User: The target is a bacterial HTH arsR-type domain-containing protein.

Target sequence: MHVRTIQTLEIIMKGAANKKRIAIISLLSRQNDLDVELIAEKLNISYPSAAAHLQKMHAADIVSKEDDGYFVLHRLTTRGKQLNSLFRRLC

Starting binder: SNQDDRDRKELMRKIRRAIKQLKKEIKGLKEKRAREGATPALEAEIKMAEFELLVFQVALAGLIAQQ

Co-folded model of the target and the binder:
Amino acid sequence: MHVRTIQTLEIIMKGAANKKRIAIISLLSRQNDLDVELIAEKLNISYPSAAAHLQKMHAADIVSKEDDGYFVLHRLTTRGKQLNSLFRRLC
Amino acid sequence: SNQDDRDRKELMRKIRRAIKQLKKEIKGLKEKRAREGATPALEAEIKMAEFELLVFQVALAGLIAQQ
């Protein structure tokens, strides 16, 4: 087993190791291109909480952002999609 | 603690189940590739399932080492 694979797994799991972040991953797997306000509303969490989670998930390359001029829209990266698939198998 | 041991055993059980399911899926996907030929979509499915299997095998090995 390669040390780089273990390090990659640790980074991925730390970035998603939160019930709210797992919920965000699941939401974005079904609905692309959501801004922070809509994500907060759909998950029934505060705007500051959603924003903080999304920023940390972006830093971990789980979520990408696209600025369309008025809204910052969020979607899963390849890493985010892989995490979603992993989490679904543990259910 | 007893709660930590139960949580670890439950997680290990779920991971073993996922590994078993993934091995079955990968076998089926590879049999499909042999019958019908490779496509980019089928190759991506196989690569994703193989990555997931590796991740769970690494996780299980780590949990076993902690016993």

All structures and effects on binding here come from computed models of the complex, not from measurements. What does F56K do in the binder's second helix?

Advisor: F56K is predicted to be damaging. It swaps an aromatic ring for a flexible, positively charged chain. Neither the starting binder nor this mutant can be placed reliably on the target, so contacts cannot explain the result.

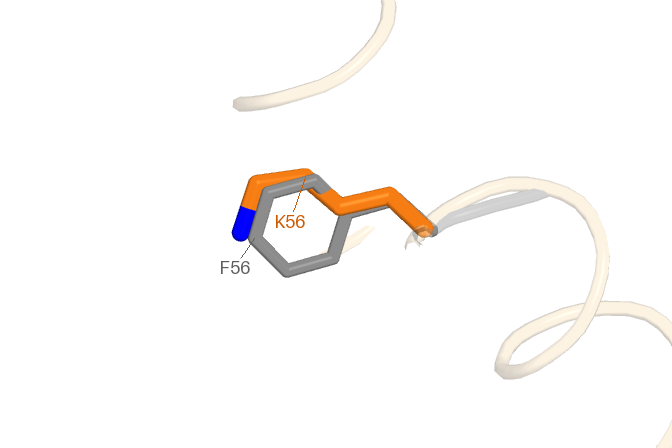
F56K, with the old side chain gray and the new one orange; target residues, blue in close-ups, are too distant to appear here. The close-ups each come from a single predicted structure, whose polar contacts are dashed; the description keeps to bonds found in a majority of the models.

User: And K14V, in the first helix?

Advisor: This mutant is expected to be a weaker binder than the start. A long, charged side chain becomes a short, branched one less suited to helices, but its position against the target is uncertain.

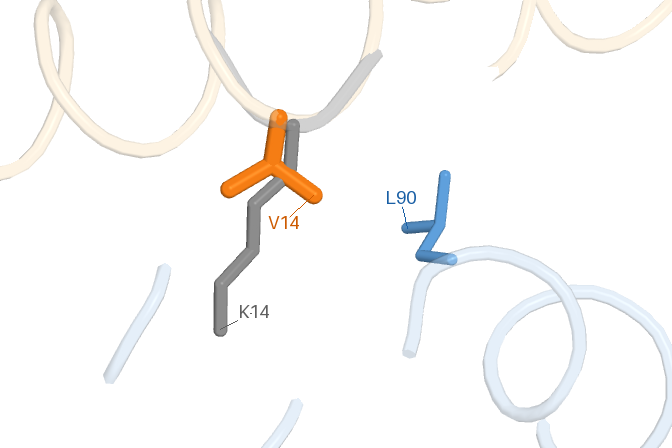
Overlay of K14V, with target Leu90.

User: What about F56N?

Advisor: It is predicted to bind more weakly. A small polar amide replaces the ring, again with no dependable model of the interface.

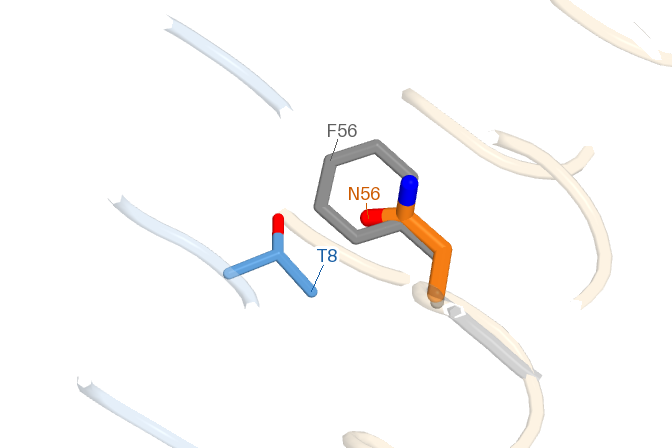
Overlay of F56N, with target Thr8.

User: What if L22K and F51I come together?

Advisor: The pair is predicted to be damaging. The first helix gains a charge and the second loses a ring. The docking stays unresolved, and the two effects cannot be separated.

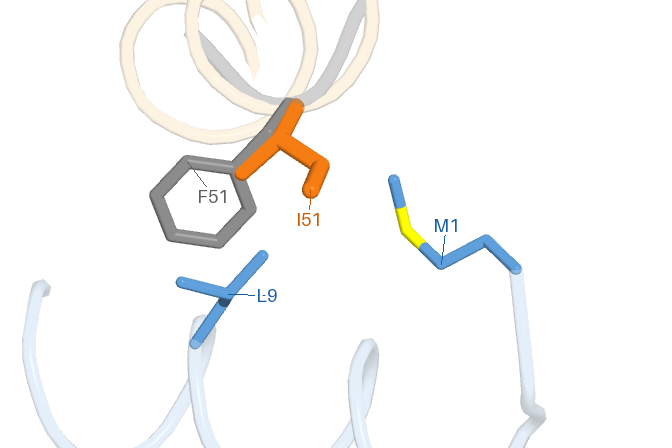
Overlay of F51I, with target Met1 and Leu9.

User: How does F56L fare?

Advisor: It is expected to be a weaker binder. Leucine is still nonpolar, so hydrophobicity alone may not replace phenylalanine here, though there is no trustworthy pose to check this against.

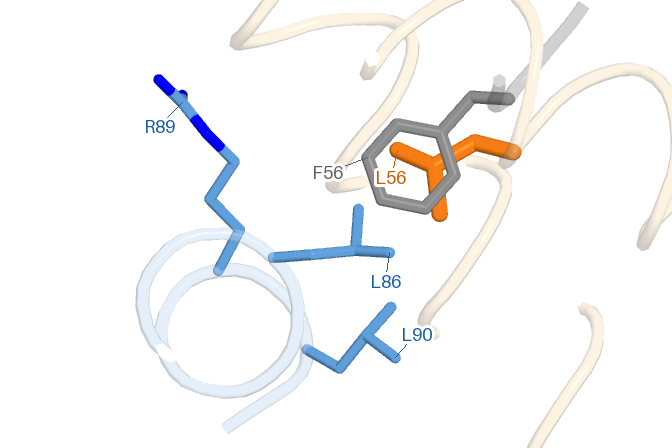
F56L, with target Leu86, Arg89 and Leu90.

User: And E52S with F56E?

Advisor: This mutant is predicted to bind more weakly, leaving the start as the working design. The second helix loses one acidic group and gains another in place of a ring, with no clear binding arrangement.

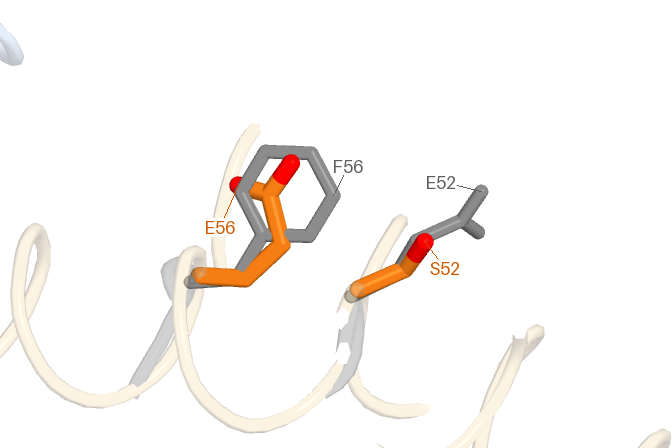
Overlay of E52S and F56E, with no target residue near enough to draw.

User: What do I15T and A59M do?

Advisor: This mutant is predicted to bind far more tightly and becomes the working design. The binder now has a well-defined place on the target. Its Met59, in the second helix, nestles against target Met13, Ala17 and Phe87, while Thr15, in the first, only grazes target Leu90. Methionine plausibly fills a hydrophobic space that alanine cannot reach, although neither change is tested alone.

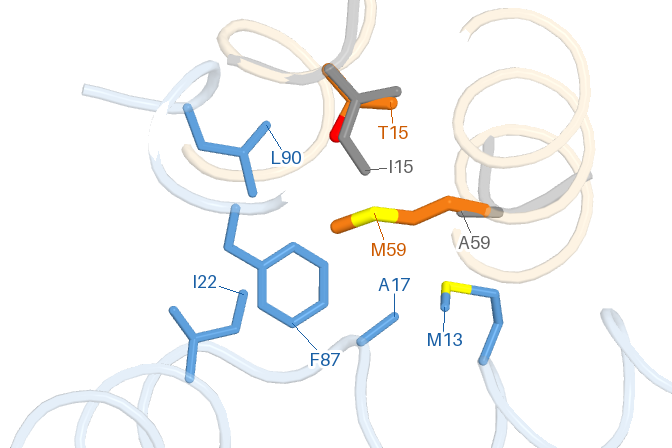
Overlay of I15T and A59M, with target Met13, Ala17, Ile22, Phe87 and Leu90.

User: From there, what about D7S with L54Q?

Advisor: The combination is predicted to be severely damaging. In the working design, Asp7 of the first helix forms salt bridges with target Lys19 and Lys20, and Leu54 of the second rests against target Met1 and Leu9. The mutant no longer docks convincingly. Serine lacks the charge and glutamine is polar, so either could be responsible.

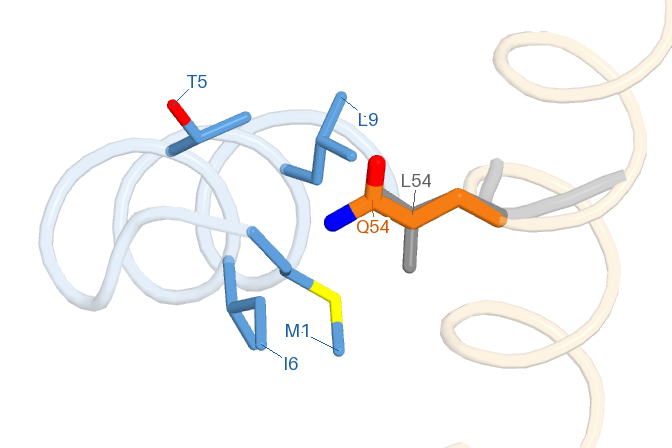
Overlay of L54Q, with target Met1, Thr5, Ile6 and Leu9.

User: And L54F alone?

Advisor: It is expected to be a much weaker binder. The ring keeps leucine's contacts with target Met1 and Leu9 and adds Ile6, but the distant binder Asp7 loses its salt bridge to target Lys20. The extra bulk may shift how the whole binder sits.

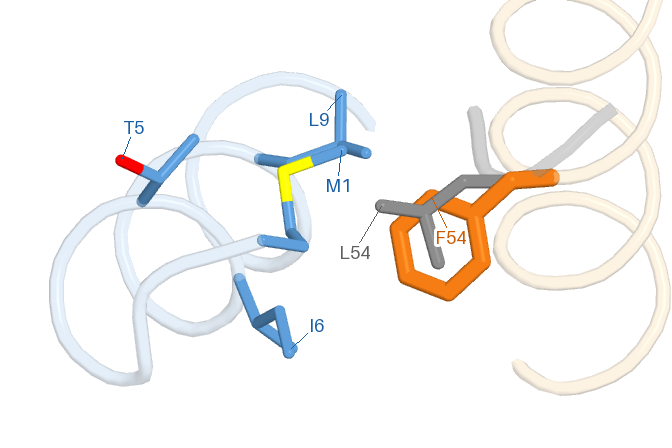
L54F, with target Met1, Thr5, Ile6 and Leu9.

User: What happens with L11F?

Advisor: This mutant is predicted to bind far more weakly. Leu11, on the binder's first helix, fits against target Ala17, Asn18 and Ile22. With phenylalanine the placement becomes uncertain, suggesting that a broad, rigid ring does not fit there.

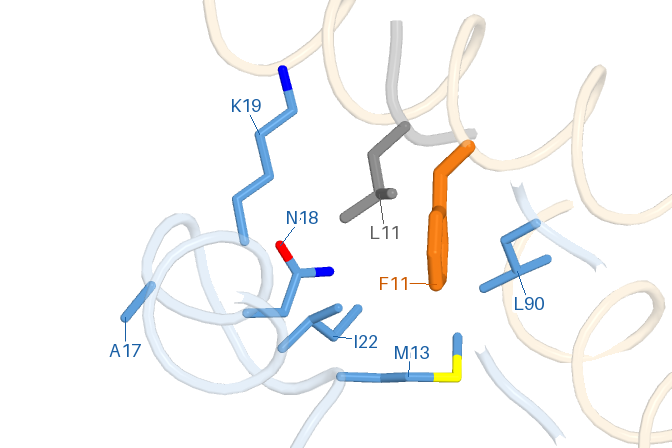
L11F, with target residues including Ala17, Asn18 and Ile22.

User: How about M48R?

Advisor: M48R is predicted to be tolerated, with about the same binding, and is not carried forward. Met48, in the binder's second helix, has no consistent target contact. Arginine brings a positive charge near target Arg89, apparently at little cost, perhaps because both side chains are flexible.

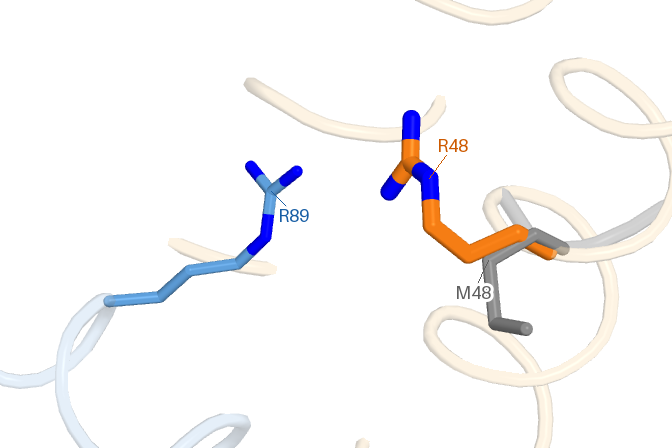
M48R, with target Arg89.

User: What about K14V together with E52Y?

Advisor: A much weaker binder is expected. Val14 still touches target Leu90, as lysine does. Binder Glu52 lies against target Leu86 and pairs with the charge of Arg89, whereas tyrosine touches both without a salt bridge. Binder Arg17 also gains a hydrogen bond to the backbone of target Leu90. The contacts do not settle the cause, but K14V alone is predicted to harm the starting binder and may contribute.

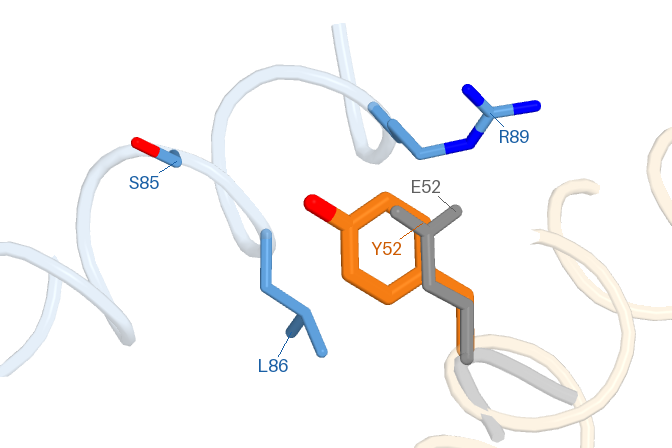
E52Y, with target Ser85, Leu86 and Arg89.

User: And M59F?

Advisor: It is predicted to be highly damaging. Phenylalanine retains methionine's contacts with target Met13, Ala17 and Phe87 and reaches Ile22 and Leu90. Elsewhere, binder Phe56 meets target Phe87, binder Val58 meets target Met13, and binder Gln66 hydrogen-bonds to the backbone of target Ala17, which loses its contact with binder Leu11. These mostly added contacts do not explain the outcome; flexible methionine may simply fit with less strain.

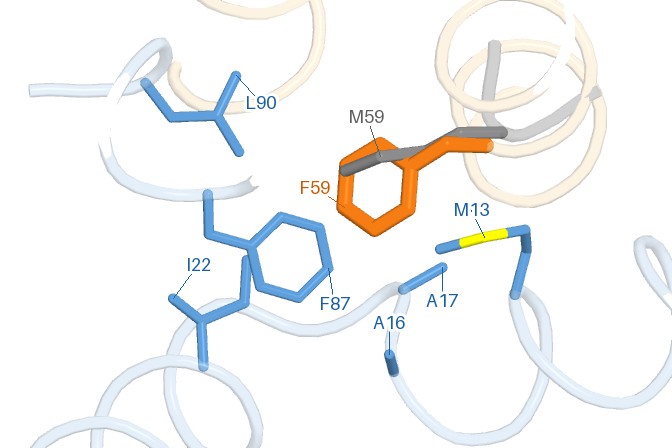
M59F, with target residues including Met13, Ala17, Ile22, Phe87 and Leu90.

User: How do A18Q and F56D fare together?

Advisor: The mutant is expected to be a far weaker binder. Ala18, in the binder's first helix, just brushes target Arg89 and Leu90, while binder Phe56 covers target Leu86, Arg89 and Leu90. After the changes, the binder has no reliable placement. Aspartate probably suits those leucines poorly, and glutamine may lack room, but their effects cannot be told apart.

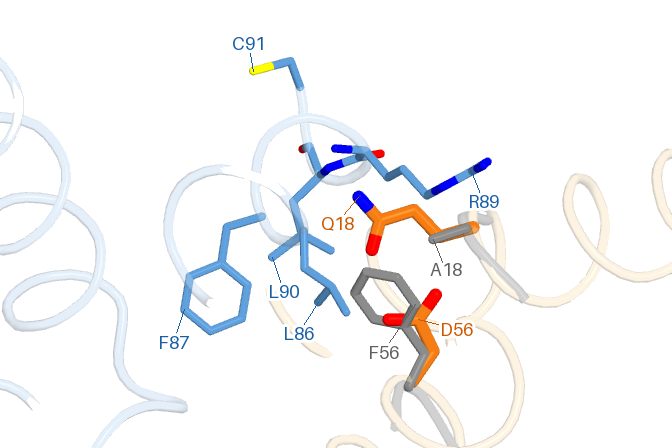
Overlay of A18Q and F56D, with target Leu86, Phe87, Arg89, Leu90 and Cys91.

User: What does G62V do?

Advisor: This mutant is predicted to bind more tightly and becomes the working design. Gly62, late in the binder's second helix, makes no lasting contact, while valine lies against target Glu10, Met13 and Lys14. It probably covers the methionine and the nonpolar stems of the two charged residues, outweighing the contact that binder Val55 loses with target Met13.

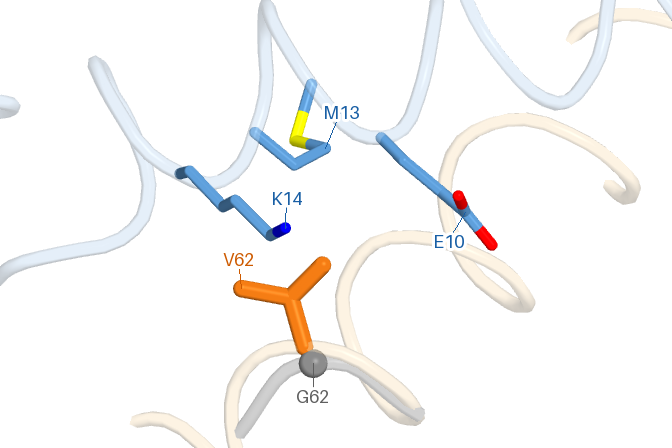
G62V, with target Glu10, Met13 and Lys14.

User: And D7N with L11E?

Advisor: The pair is predicted to be very damaging, and the docking becomes uncertain. Asparagine lacks the charge that binder Asp7 offers target Lys19 and Lys20. Glutamate puts a charge where binder Leu11 meets target Ala17, Asn18 and Ile22, a largely nonpolar spot. Either could account for the loss.

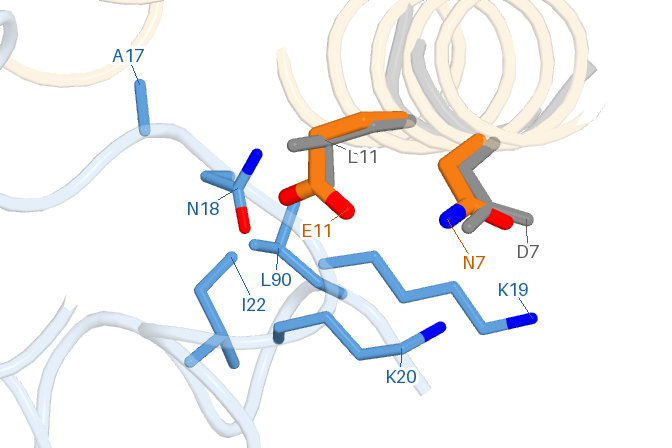
Overlay of D7N and L11E, with target residues including Ala17, Asn18, Lys19, Lys20 and Ile22.

User: What about D7A with M59A?

Advisor: This mutant is predicted to bind much more weakly and has no clear position on the target. One alanine removes the salt bridges to target Lys19 and Lys20; the other gives up methionine's reach toward target Met13, Ala17, Phe87 and Leu90. Both losses plausibly matter, though neither is isolated.

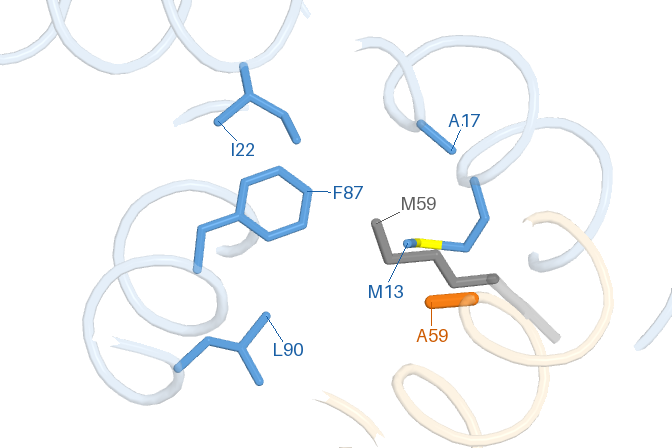
M59A, with target Met13, Ala17, Ile22, Phe87 and Leu90.

User: What does E52M do?

Advisor: E52M is predicted to be roughly neutral, so the working design keeps Glu52. Methionine loses the salt bridge to target Arg89 but rests against both that residue and Leu86, and binder Phe56 gains contact with target Leu86. Nonpolar contact may make up for the charge pair. This suggests that losing the bridge is not enough to explain the result of K14V with E52Y.

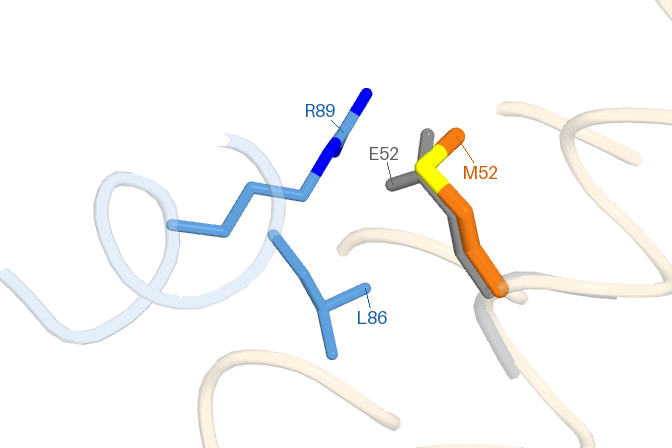
E52M, with target Leu86 and Arg89.

User: And A18D with Q66W?

Advisor: A far weaker binder is expected, with no dependable docking. Binder Ala18 lightly touches target Arg89 and Leu90, and Gln66, at the end of the second helix, skims target Ala17. Such faint contacts explain little. The larger side chains may crowd the interface, or aspartate may destabilize the first helix.

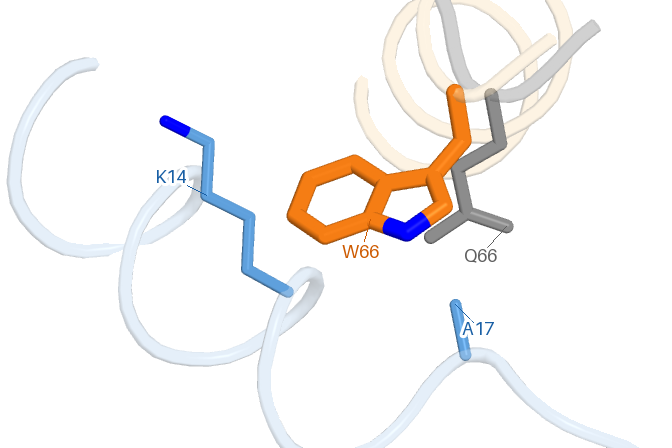
Overlay of Q66W, with target Lys14 and Ala17.

User: Which design comes out best overall?

Advisor: The one carrying I15T, A59M and G62V. It is predicted to bind far more tightly than the start, with a confidently modelled interface.

Final binder: SNQDDRDRKELMRKTRRAIKQLKKEIKGLKEKRAREGATPALEAEIKMAEFELLVFQVMLAVLIAQQ

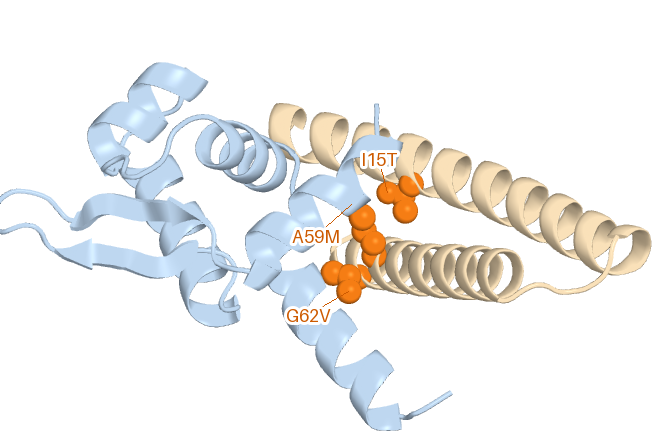
The final complex, with the target pale blue, the binder pale orange, and binder Thr15, Met59 and Val62 as orange spheres.

User: What does this target want from a binder?

Advisor: The predictions favor nonpolar side chains of well-matched size along the binder's second helix: flexible Met59 against target Met13, Ala17, Phe87 and Leu90; compact Val62 against target Glu10, Met13 and Lys14; Leu54 against target Met1 and Leu9; and aromatic Phe56 against target Arg89 and Leu90. Binder Val55, Val58 and Leu63 extend this surface, and the first helix adds Leu11 at target Ala17, Asn18 and Ile22.

Around that core, the models place acidic groups opposite the target's positive charges. Binder Asp7 pairs with target Lys19 and Lys20, binder Glu10 with target Lys19, and binder Glu25 and Glu52 with target Arg89. Asp7 seems worth keeping, although it is only replaced alongside other changes. Position 52 also accepts methionine, and position 48 accepts arginine.

The predictions disfavor phenylalanine at binder positions 11, 54 and 59, even where it adds contacts, and every tested replacement of Phe56. Polar residues at 11 or 54 and larger ones at 18 also look risky, though that evidence comes only from paired changes.